# Mutating a minibinder against a Caldimonas Rap1a domain protein

The target was a Rap1a immunity protein domain-containing protein from Caldimonas brevitalea, possibly just one domain of it. The site was a mostly helical surface with flanking loops, mixing small, hydrophobic and charged residues.

Target sequence: MAAGYTPVPRMTVKSVIDAYTGETGVAVHEQSARAMVATRHAEGYLAGVADASEGRSWCDQGTVKVDEIDSIVVGELRKLPPEKQQRAAAPEILKILATKFPCKQGKQ

Starting 86-residue minibinder: NKLSKKELQEVVAVVAALLLELKEELRAVKRESGKGGKEEVEEVKRAIQYNALYTFLAGFEIARENGAPEDARILTKFYQDFLRAQ

This is the structural model for those sequences.
Amino acid sequence: MAAGYTPVPRMTVKSVIDAYTGETGVAVHEQSARAMVATRHAEGYLAGVADASEGRSWCDQGTVKVDEIDSIVVGELRKLPPEKQQRAAAPEILKILATKFPCKQGKQ
Amino acid sequence: NKLSKKELQEVVAVVAALLLELKEELRAVKRESGKGGKEEVEEVKRAIQYNALYTFLAGFEIARENGAPEDARILTKFYQDFLRAQ
């Protein structure tokens, strides 16, 4: 019985989106322990990709608040077509970070 | 803050499973480290390592806040196992 009780082995774009939309703006009635852990896992996943790559793949010069970076990235992930939402999230997150927050013009 | 015993068992099981999955993802990335751009591979490895740390800490803190040091110890073993895979 393949129940949806465990997260996917590698976070897909869709699983990151799903974990974040459970926390977007509206108070949920009651958060289950599974939802709580899933959200913290997704936040850690995104923070890990961002922190590990800052200064090399993307740069934050303090023009956007840290919590706004999460919102921008998840917003861009939601625009991806369904085919791409089945892919591993980390490479797509990195592409978005590099596009939205490049390090110096014309430099990688 | 107050979880039932069943909810706490669920948190522990989910966190342990996530740590095992992150360990396998780290192993997969390491197997491919000689094929792609080295900086991008290292960034992915660090992202997995941070994710494992934050996932472990969330589970550890929940177990400690709910008076379950045995569960916190179990999660620590899973995280130590992850660290050995680095």
């Amino acid at each position: 019985m393949a129940a949806g009780y465990t997260p996917v082995p590698r976070m897909t774009v869709k699983s990151v989106i799903d974990a974040y939309t459970g926390e977007t703006g509206v108070a949920v009635h009651e958060q289950s322990a599974r939802a709580m852990v899933a959200t913290r896992h997704a936040e850690g996943y995104l923070a890990g990709v961002a922190d590990a790559s800052e200064g090399r793949s993307w740069c934050d010069q303090g023009t956007v608040k840290v919590d706004e970076i999460d919102s921008i990235v998840v917003g861009e992930l939601r625009k991806l077509p369904p085919e791409k939402q089945q892919r591993a999230a980390a490479p797509e997150i990195l592409k978005i970070l590099a596009t939205k927050f490049p390090c110096k013009q014309g430099k990688q | 803050n107050k979880l039932s015993k069943k909810e706490l068992q669920e948190v522990v099981a989910v966190v342990a499973a996530l740590l095992l999955e992150l360990k396998e993802e780290l192993r997969a990335v390491k197997r491919e480290s000689g094929k792609g751009g080295k900086e991008e591979v290292e960034e992915v490895k660090r992202a997995i390592q941070y994710n494992a740390l934050y996932t472990f800490l969330a589970g550890f803190e929940i177990a400690r806040e709910n008076g379950a040091p045995e569960d916190a110890r179990i999660l620590t073993k899973f995280y130590q196992d992850f660290l050995r895979a680095q």

All structures and binding outcomes here were computed, and none was measured. Each round mutated the running best, which was replaced only when a variant was predicted to beat it.

## Round 1: E43V

The binder's E43 sat in helix 2, with no contacts to assign because the starting design had no reliable pose. E43V yielded a binder predicted to grip the target more firmly, and it became the running best.

V43 packed against the target's V49 and A52. That nonpolar patch probably suited valine better than glutamate, which is costly to bury without a partner.

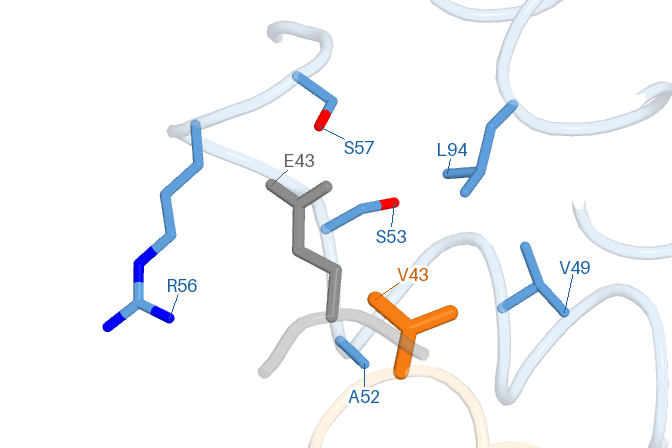
E43V near the target's V49, A52 and L94, with the old side chain gray, the new one orange and target residues blue. In every panel, a dashed line is a polar contact in that particular model; the text follows the consensus of the predictions, so the two can differ.

## Round 2: E32A and Y50F

The binder's E32, in helix 1, had no consistent target contact. Its Y50, in helix 2, lay against the target's G44, A47, G48 and D51 and hydrogen bonded to D51. With E32A and Y50F, the binder was predicted to bind worse.

A32 found no steady partner either, while F50 kept the packing but had no hydroxyl for the bond. That loss was the likelier cause, though this pair alone could not establish it.

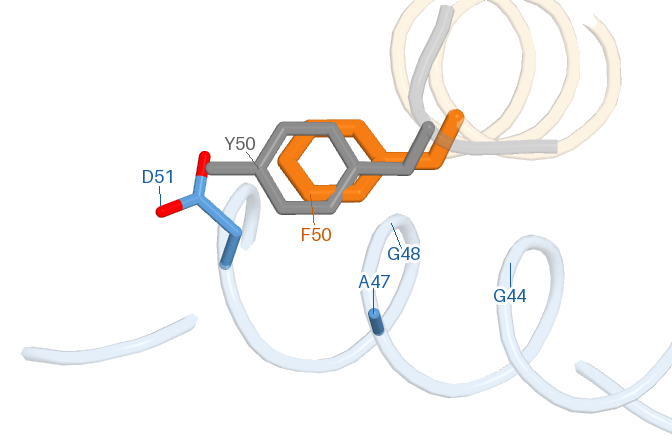
Y50F beside the target's G44, A47, G48 and D51.

## Round 3: Y50K

Y50K put a flexible cation in place of the ring that covered the target's G44, A47 and G48 and bonded to D51. Predicted affinity slipped.

K50 formed a salt bridge with the target's D51 but left G44 and A47, and the binder's R46 lost its own bridge to D51. Lysine seemingly traded away packing just to take over an existing charge pair.

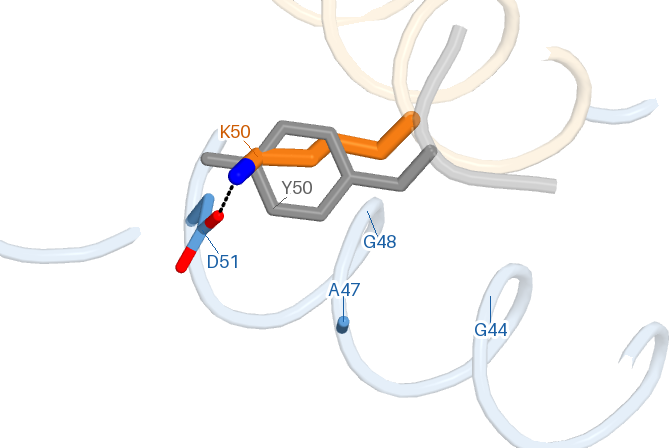
Y50K with the target's G44, A47, G48 and D51.

## Round 4: E25R

The binder's E25, in helix 1, only grazed the target's R10. E25R gave a weaker predicted grip than the running best.

R25 brought a positive charge close to that target arginine, so repulsion was a plausible cause. The binder's T55 also lost its hydrogen bond to the target's H41.

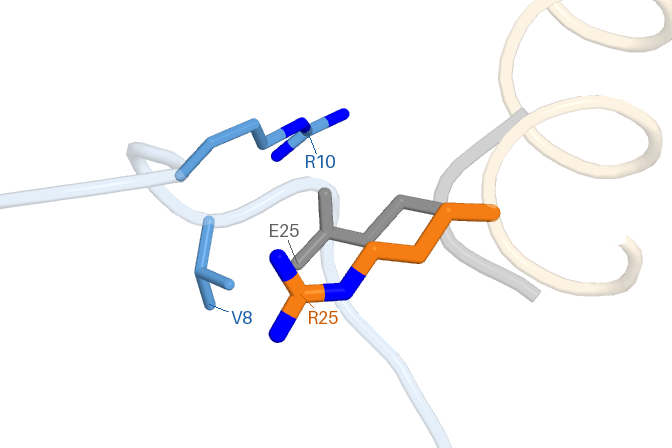
E25R near the target's V8 and R10.

## Round 5: E10Q and R46S

The binder's E10, in helix 1, formed a salt bridge with the target's R34. Its R46, in helix 2, bridged to the target's D51 and rested on G48 and A52. With E10Q and R46S, the binder was expected to bind about equally well, so neither was kept.

Q10 merely brushed the target's E30, while S46 packed against the target's G48 and hydrogen bonded to its backbone. Both salt bridges were gone, so perhaps they were worth little after the cost of shedding water, or the new bond compensated.

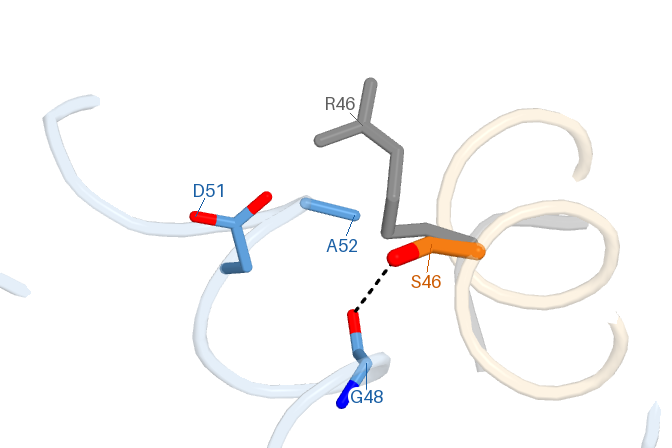
R46S beside the target's G48, D51 and A52.

## Round 6: E7D and K77R

The binder's E7, in helix 1, lightly touched the target's H29 and E30, and its K77, in helix 3, made no steady contact. With E7D and K77R, computed affinity slipped.

D7 placed its negative charge near the target's E30, and R77 still had no regular partner. Repulsion or aspartate's poorer helix propensity may have contributed, but the mutations were not separated.

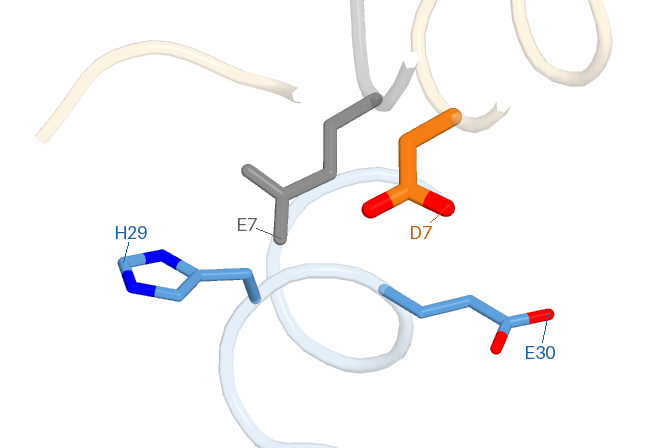
E7D near the target's H29 and E30.

## Round 7: E39Y and Y50N

In helix 2, the binder's E39 packed and formed a salt bridge with the target's R56, while Y50 covered the target's G44, A47 and G48 and bonded to D51. E39Y with Y50N yielded a binder predicted to hold on less firmly.

No dependable pose emerged. One mutation removed a complementary charge and the other a broad ring, and either could have been responsible.

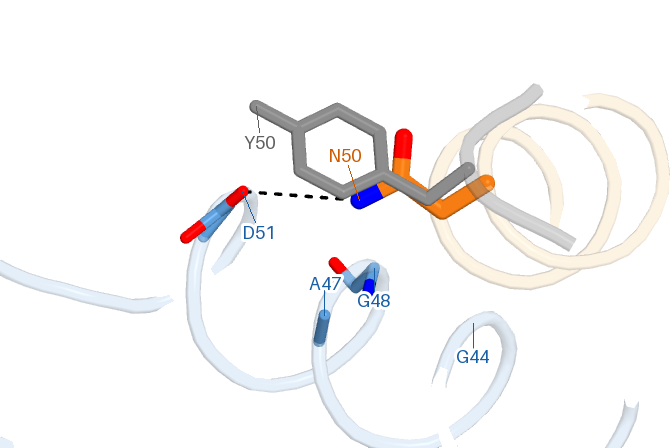
Y50N with the target's G44, A47, G48 and D51.

## Round 8: Y50F

Made alone, Y50F removed only the hydroxyl from the binder tyrosine that packed along the target helix and bonded to D51. The binder was predicted to bind worse.

The ring kept its neighbors, but the hydrogen bond disappeared. Farther away, the binder's L3 and I62 lost contact with the target's A33 and M36, respectively. This suggested that the hydroxyl helped seat the whole binder.

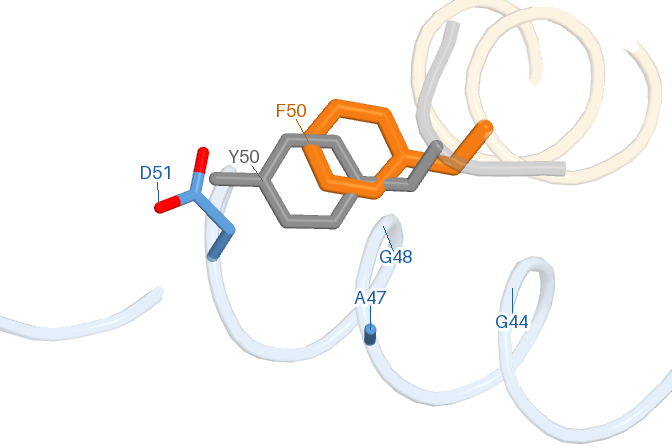
Y50F against the target's G44, A47, G48 and D51.

## Round 9: A47S and I62F

In helix 2, the binder's A47 touched the target's Y45, and its I62 touched the target's M36. With A47S and I62F, modelled affinity fell.

S47 contacted the target's Y45 and G48, and F62 stayed on M36. However, the binder's Y54 came off the target's R40, and its T55 lost the bond to the target's H41. Either larger side chain might have nudged the helix out of place.

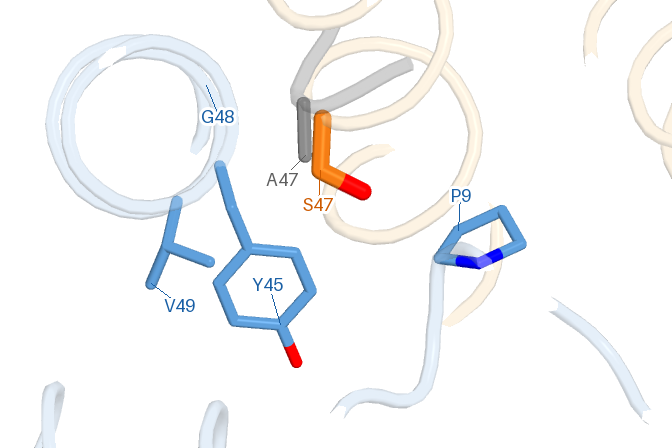
A47S among the target's P9, Y45, G48 and V49.

## Round 10: A47F and Y54D

The binder's A47 sat against the target's Y45, and its Y54, farther along helix 2, lay over the target's R40, E43 and G44. A47F with Y54D gave a far weaker predicted grip.

The variant had no reliable pose. Phenylalanine may have been too bulky, while aspartate removed a ring and could have put negative charge near the target's E43. Their effects could not be told apart.

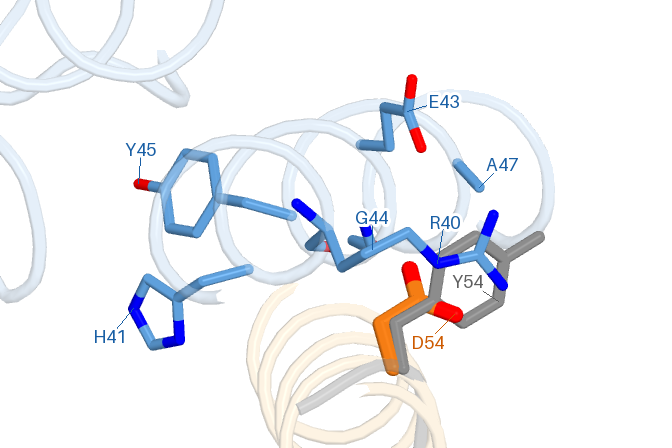
Y54D laid onto the earlier design's pose, near the target's R40, E43 and G44.

## Round 11: Y50I

Y50I offered a branched aliphatic side chain in place of the tyrosine on the target's G44, A47, G48 and D51. The binder was predicted to bind worse.

It could not be placed with confidence. Isoleucine has neither a flat face nor a hydrogen bond donor on its side chain, so hydrophobicity alone seemed insufficient.

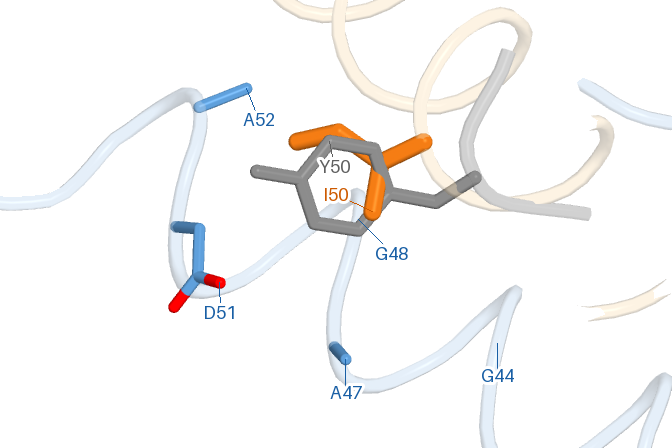
Y50I with the target's G44, A47, G48, D51 and A52.

## Round 12: Y50H

Y50H put a smaller, polar ring where the binder's tyrosine covered the target's G44, A47 and G48 and bonded to D51. Predicted affinity dropped sharply.

Again there was no trustworthy pose. Histidine may have been too short to both cover the patch and reach the aspartate, though why it fared so poorly remained unclear.

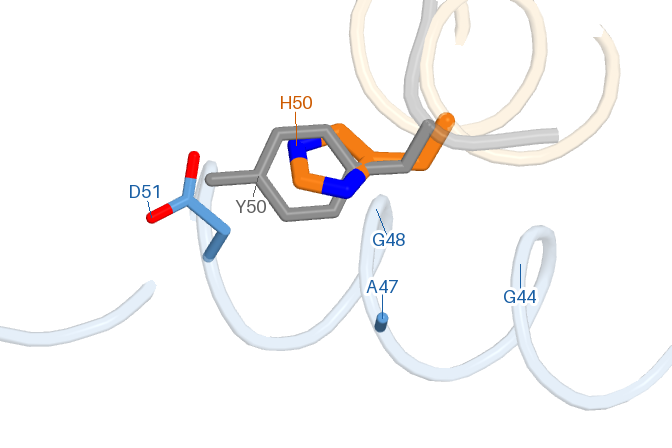
Y50H beside the target's G44, A47, G48 and D51.

## Round 13: L18Y and N51S

The binder's L18, in helix 1, just skimmed the target's V37 and H41. Its N51, in helix 2, hydrogen bonded to the target's H41 and packed against H41 and Y45. L18Y with N51S yielded a binder predicted to grip far more firmly, and both joined E43V in the running best.

Y18 packed against the target's V37, A38 and H41. S51 bonded to both the side chain and backbone of H41 and kept contact with Y45, while the binder's Y54 gained the target's A47. The larger ring plausibly filled a gap as the smaller serine let helix 2 settle closer, but neither mutation was tested alone.

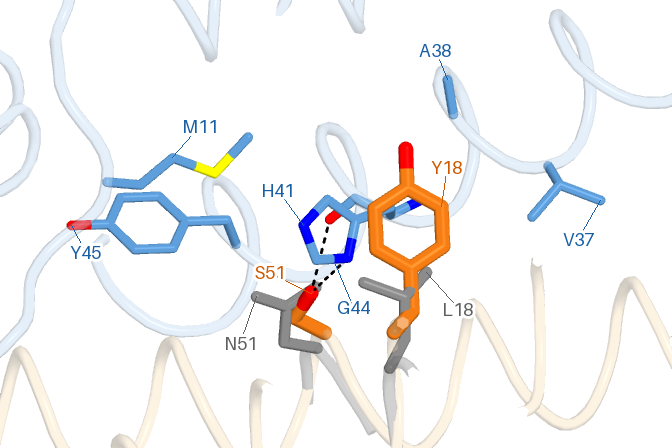
L18Y and N51S around the target's V37, A38, H41 and Y45.

## Round 14: L3M

The binder's L3, in the N-terminal loop, rested on the target's A33. With L3M, the binder was expected to bind about as well, and leucine stayed.

M3 had no lasting target contact, and the binder's E39 stopped packing against the target's R56. Both packing contacts appeared to contribute little.

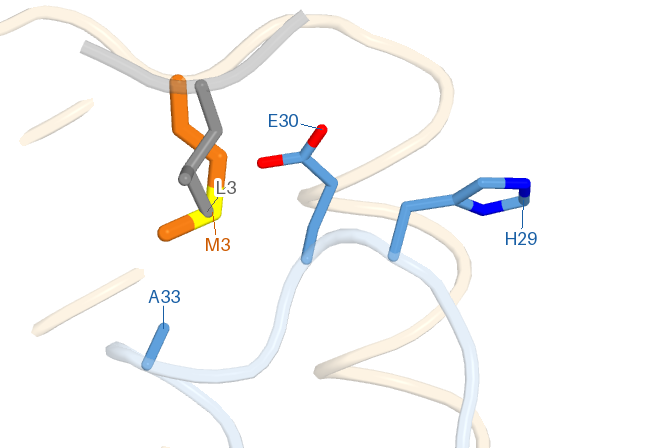
L3M near the target's H29, E30 and A33.

## Round 15: A47V

A47V enlarged the binder alanine that touched the target's Y45. Computed affinity fell steeply.

No convincing pose remained. This single mutation suggested that there was little spare room where the helices met, consistent with the earlier serine and phenylalanine variants. Valine's lower helix propensity may have added to the cost.

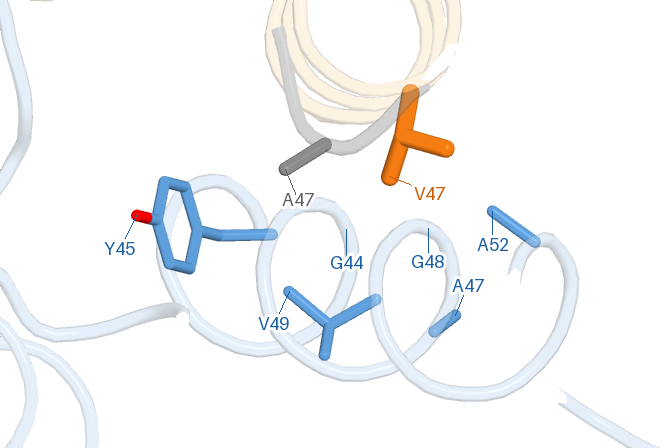
A47V laid onto the earlier design's pose, near the target's G44, Y45, G48 and V49.

## Round 16: A17H and R46S

The binder's A17, in helix 1, had no regular target contact, while its R46 lay on the target's G48 and A52 and bridged to D51. A17H with R46S gave about the same predicted grip, and neither was carried forward.

H17 found no steady partner, and S46 again touched the target's G48 and bonded to its backbone. The binder's V43 and Y54 lost the target's L94 and A47, respectively. As in round 5, the arginine's salt bridge looked replaceable.

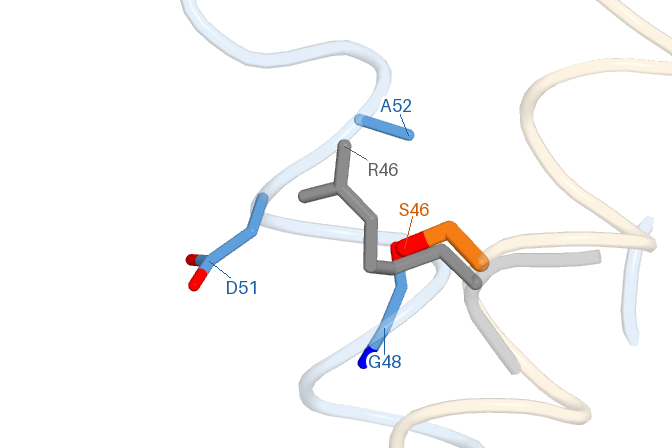
R46S with the target's G48, D51 and A52.

## Round 17: Y54F and I62L

The binder's Y54 covered the target's R40, E43, G44 and A47, and its I62 touched the target's M36. With Y54F and I62L, the binder was predicted to bind about equally well, so the running best stood.

F54 kept those neighbors except R40, and L62 stayed on M36. The binder's Y18 lost the target's A38. Its S51 traded the side-chain bond to the target's H41 for packing, and its packing on the target's Y45 for a backbone bond. Position 54 apparently did not need its hydroxyl.

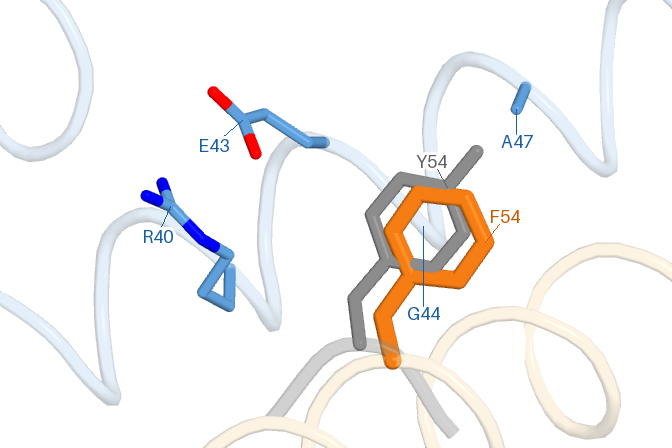
Y54F over the target's R40, E43, G44 and A47.

## Round 18: E10D and S51Y

The binder's E10 paired with the target's R34, and its S51 bonded to the target's H41 and touched Y45. With E10D and S51Y, predicted affinity plunged.

The model gave no reliable pose. Crowding by tyrosine seemed the likelier cause, since an earlier variant had tolerated losing the E10 salt bridge, but aspartate could not be ruled out.

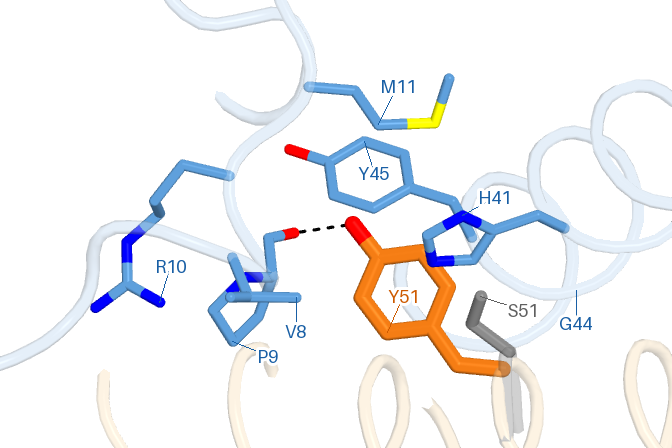
S51Y among the target's P9, M11, H41, G44 and Y45.

## Round 19: E7Q and V15I

In helix 1, the binder's E7 sat near the like-charged target E30, and its V15 packed against the target's V37. E7Q with V15I yielded a binder predicted to grip less firmly.

Q7 packed and hydrogen bonded with the target's H29, and I15 stayed on V37. The binder's Y18 left the target's V37 and A38 for P7, its L22 left the target's H41 for P9, and its E32 gained a salt bridge with the target's R10. Helix 1 seemed to have shifted, at a cost that outweighed the relieved repulsion, though either mutation could have moved it.

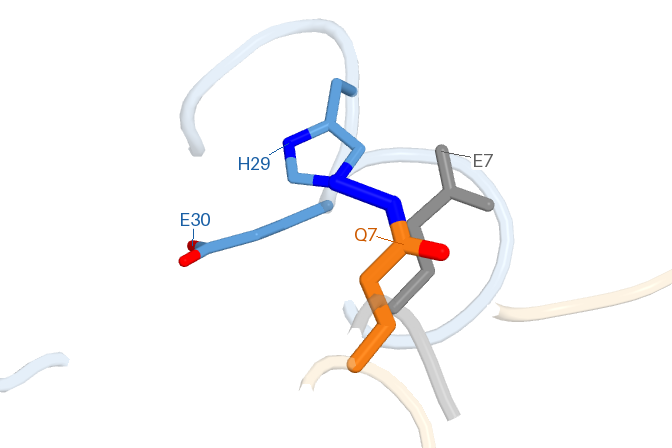
E7Q near the target's H29 and E30.

## The final design

The overall best came from round 13 and carried L18Y, E43V and N51S. It had a confidently modelled interface and was predicted to bind far better than the start.

Final sequence: NKLSKKELQEVVAVVAAYLLELKEELRAVKRESGKGGKEEVEVVKRAIQYSALYTFLAGFEIARENGAPEDARILTKFYQDFLRAQ

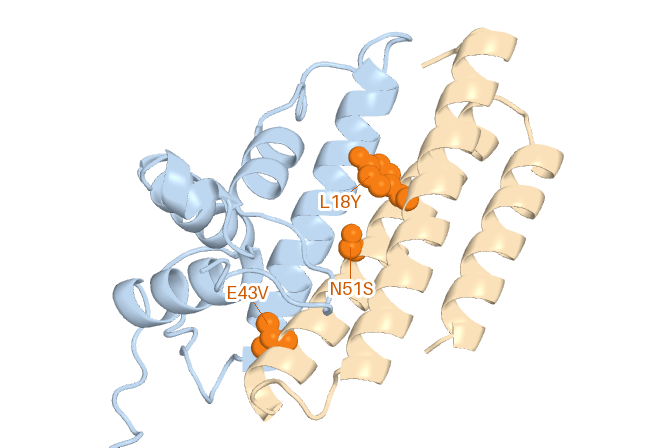
The final complex, with the target pale blue, the binder pale orange and the side chains that differ from the start as orange spheres.

## What this target wants from a binder

The predictions favored a helix fitted closely against the target's glycine-containing stretch from H41 to A52. On the binder, that meant valine at 43 for the target's V49, A52 and L94, alanine at 47 against the target's Y45, and tyrosine at 50 to cover the target's G44, A47 and G48 while bonding to D51. Every replacement tried at 50 lowered predicted binding. At binder position 54, either tyrosine or phenylalanine appeared to serve.

Around the target's H41, the models favored a small hydrogen bonding serine at binder position 51 together with tyrosine at 18, which also covered the target's V37 and A38. Salt bridges from binder positions 10 and 46, and the loop contact at 3, looked more negotiable.

The predictions argued against extra bulk at binder position 47, probably also at 51, and against positive charge facing the target's R10. Variants that pulled Y18 off the target's V37 or broke the bond from the binder's T55 to the target's H41 also fared worse in the models, even when they gained contacts elsewhere.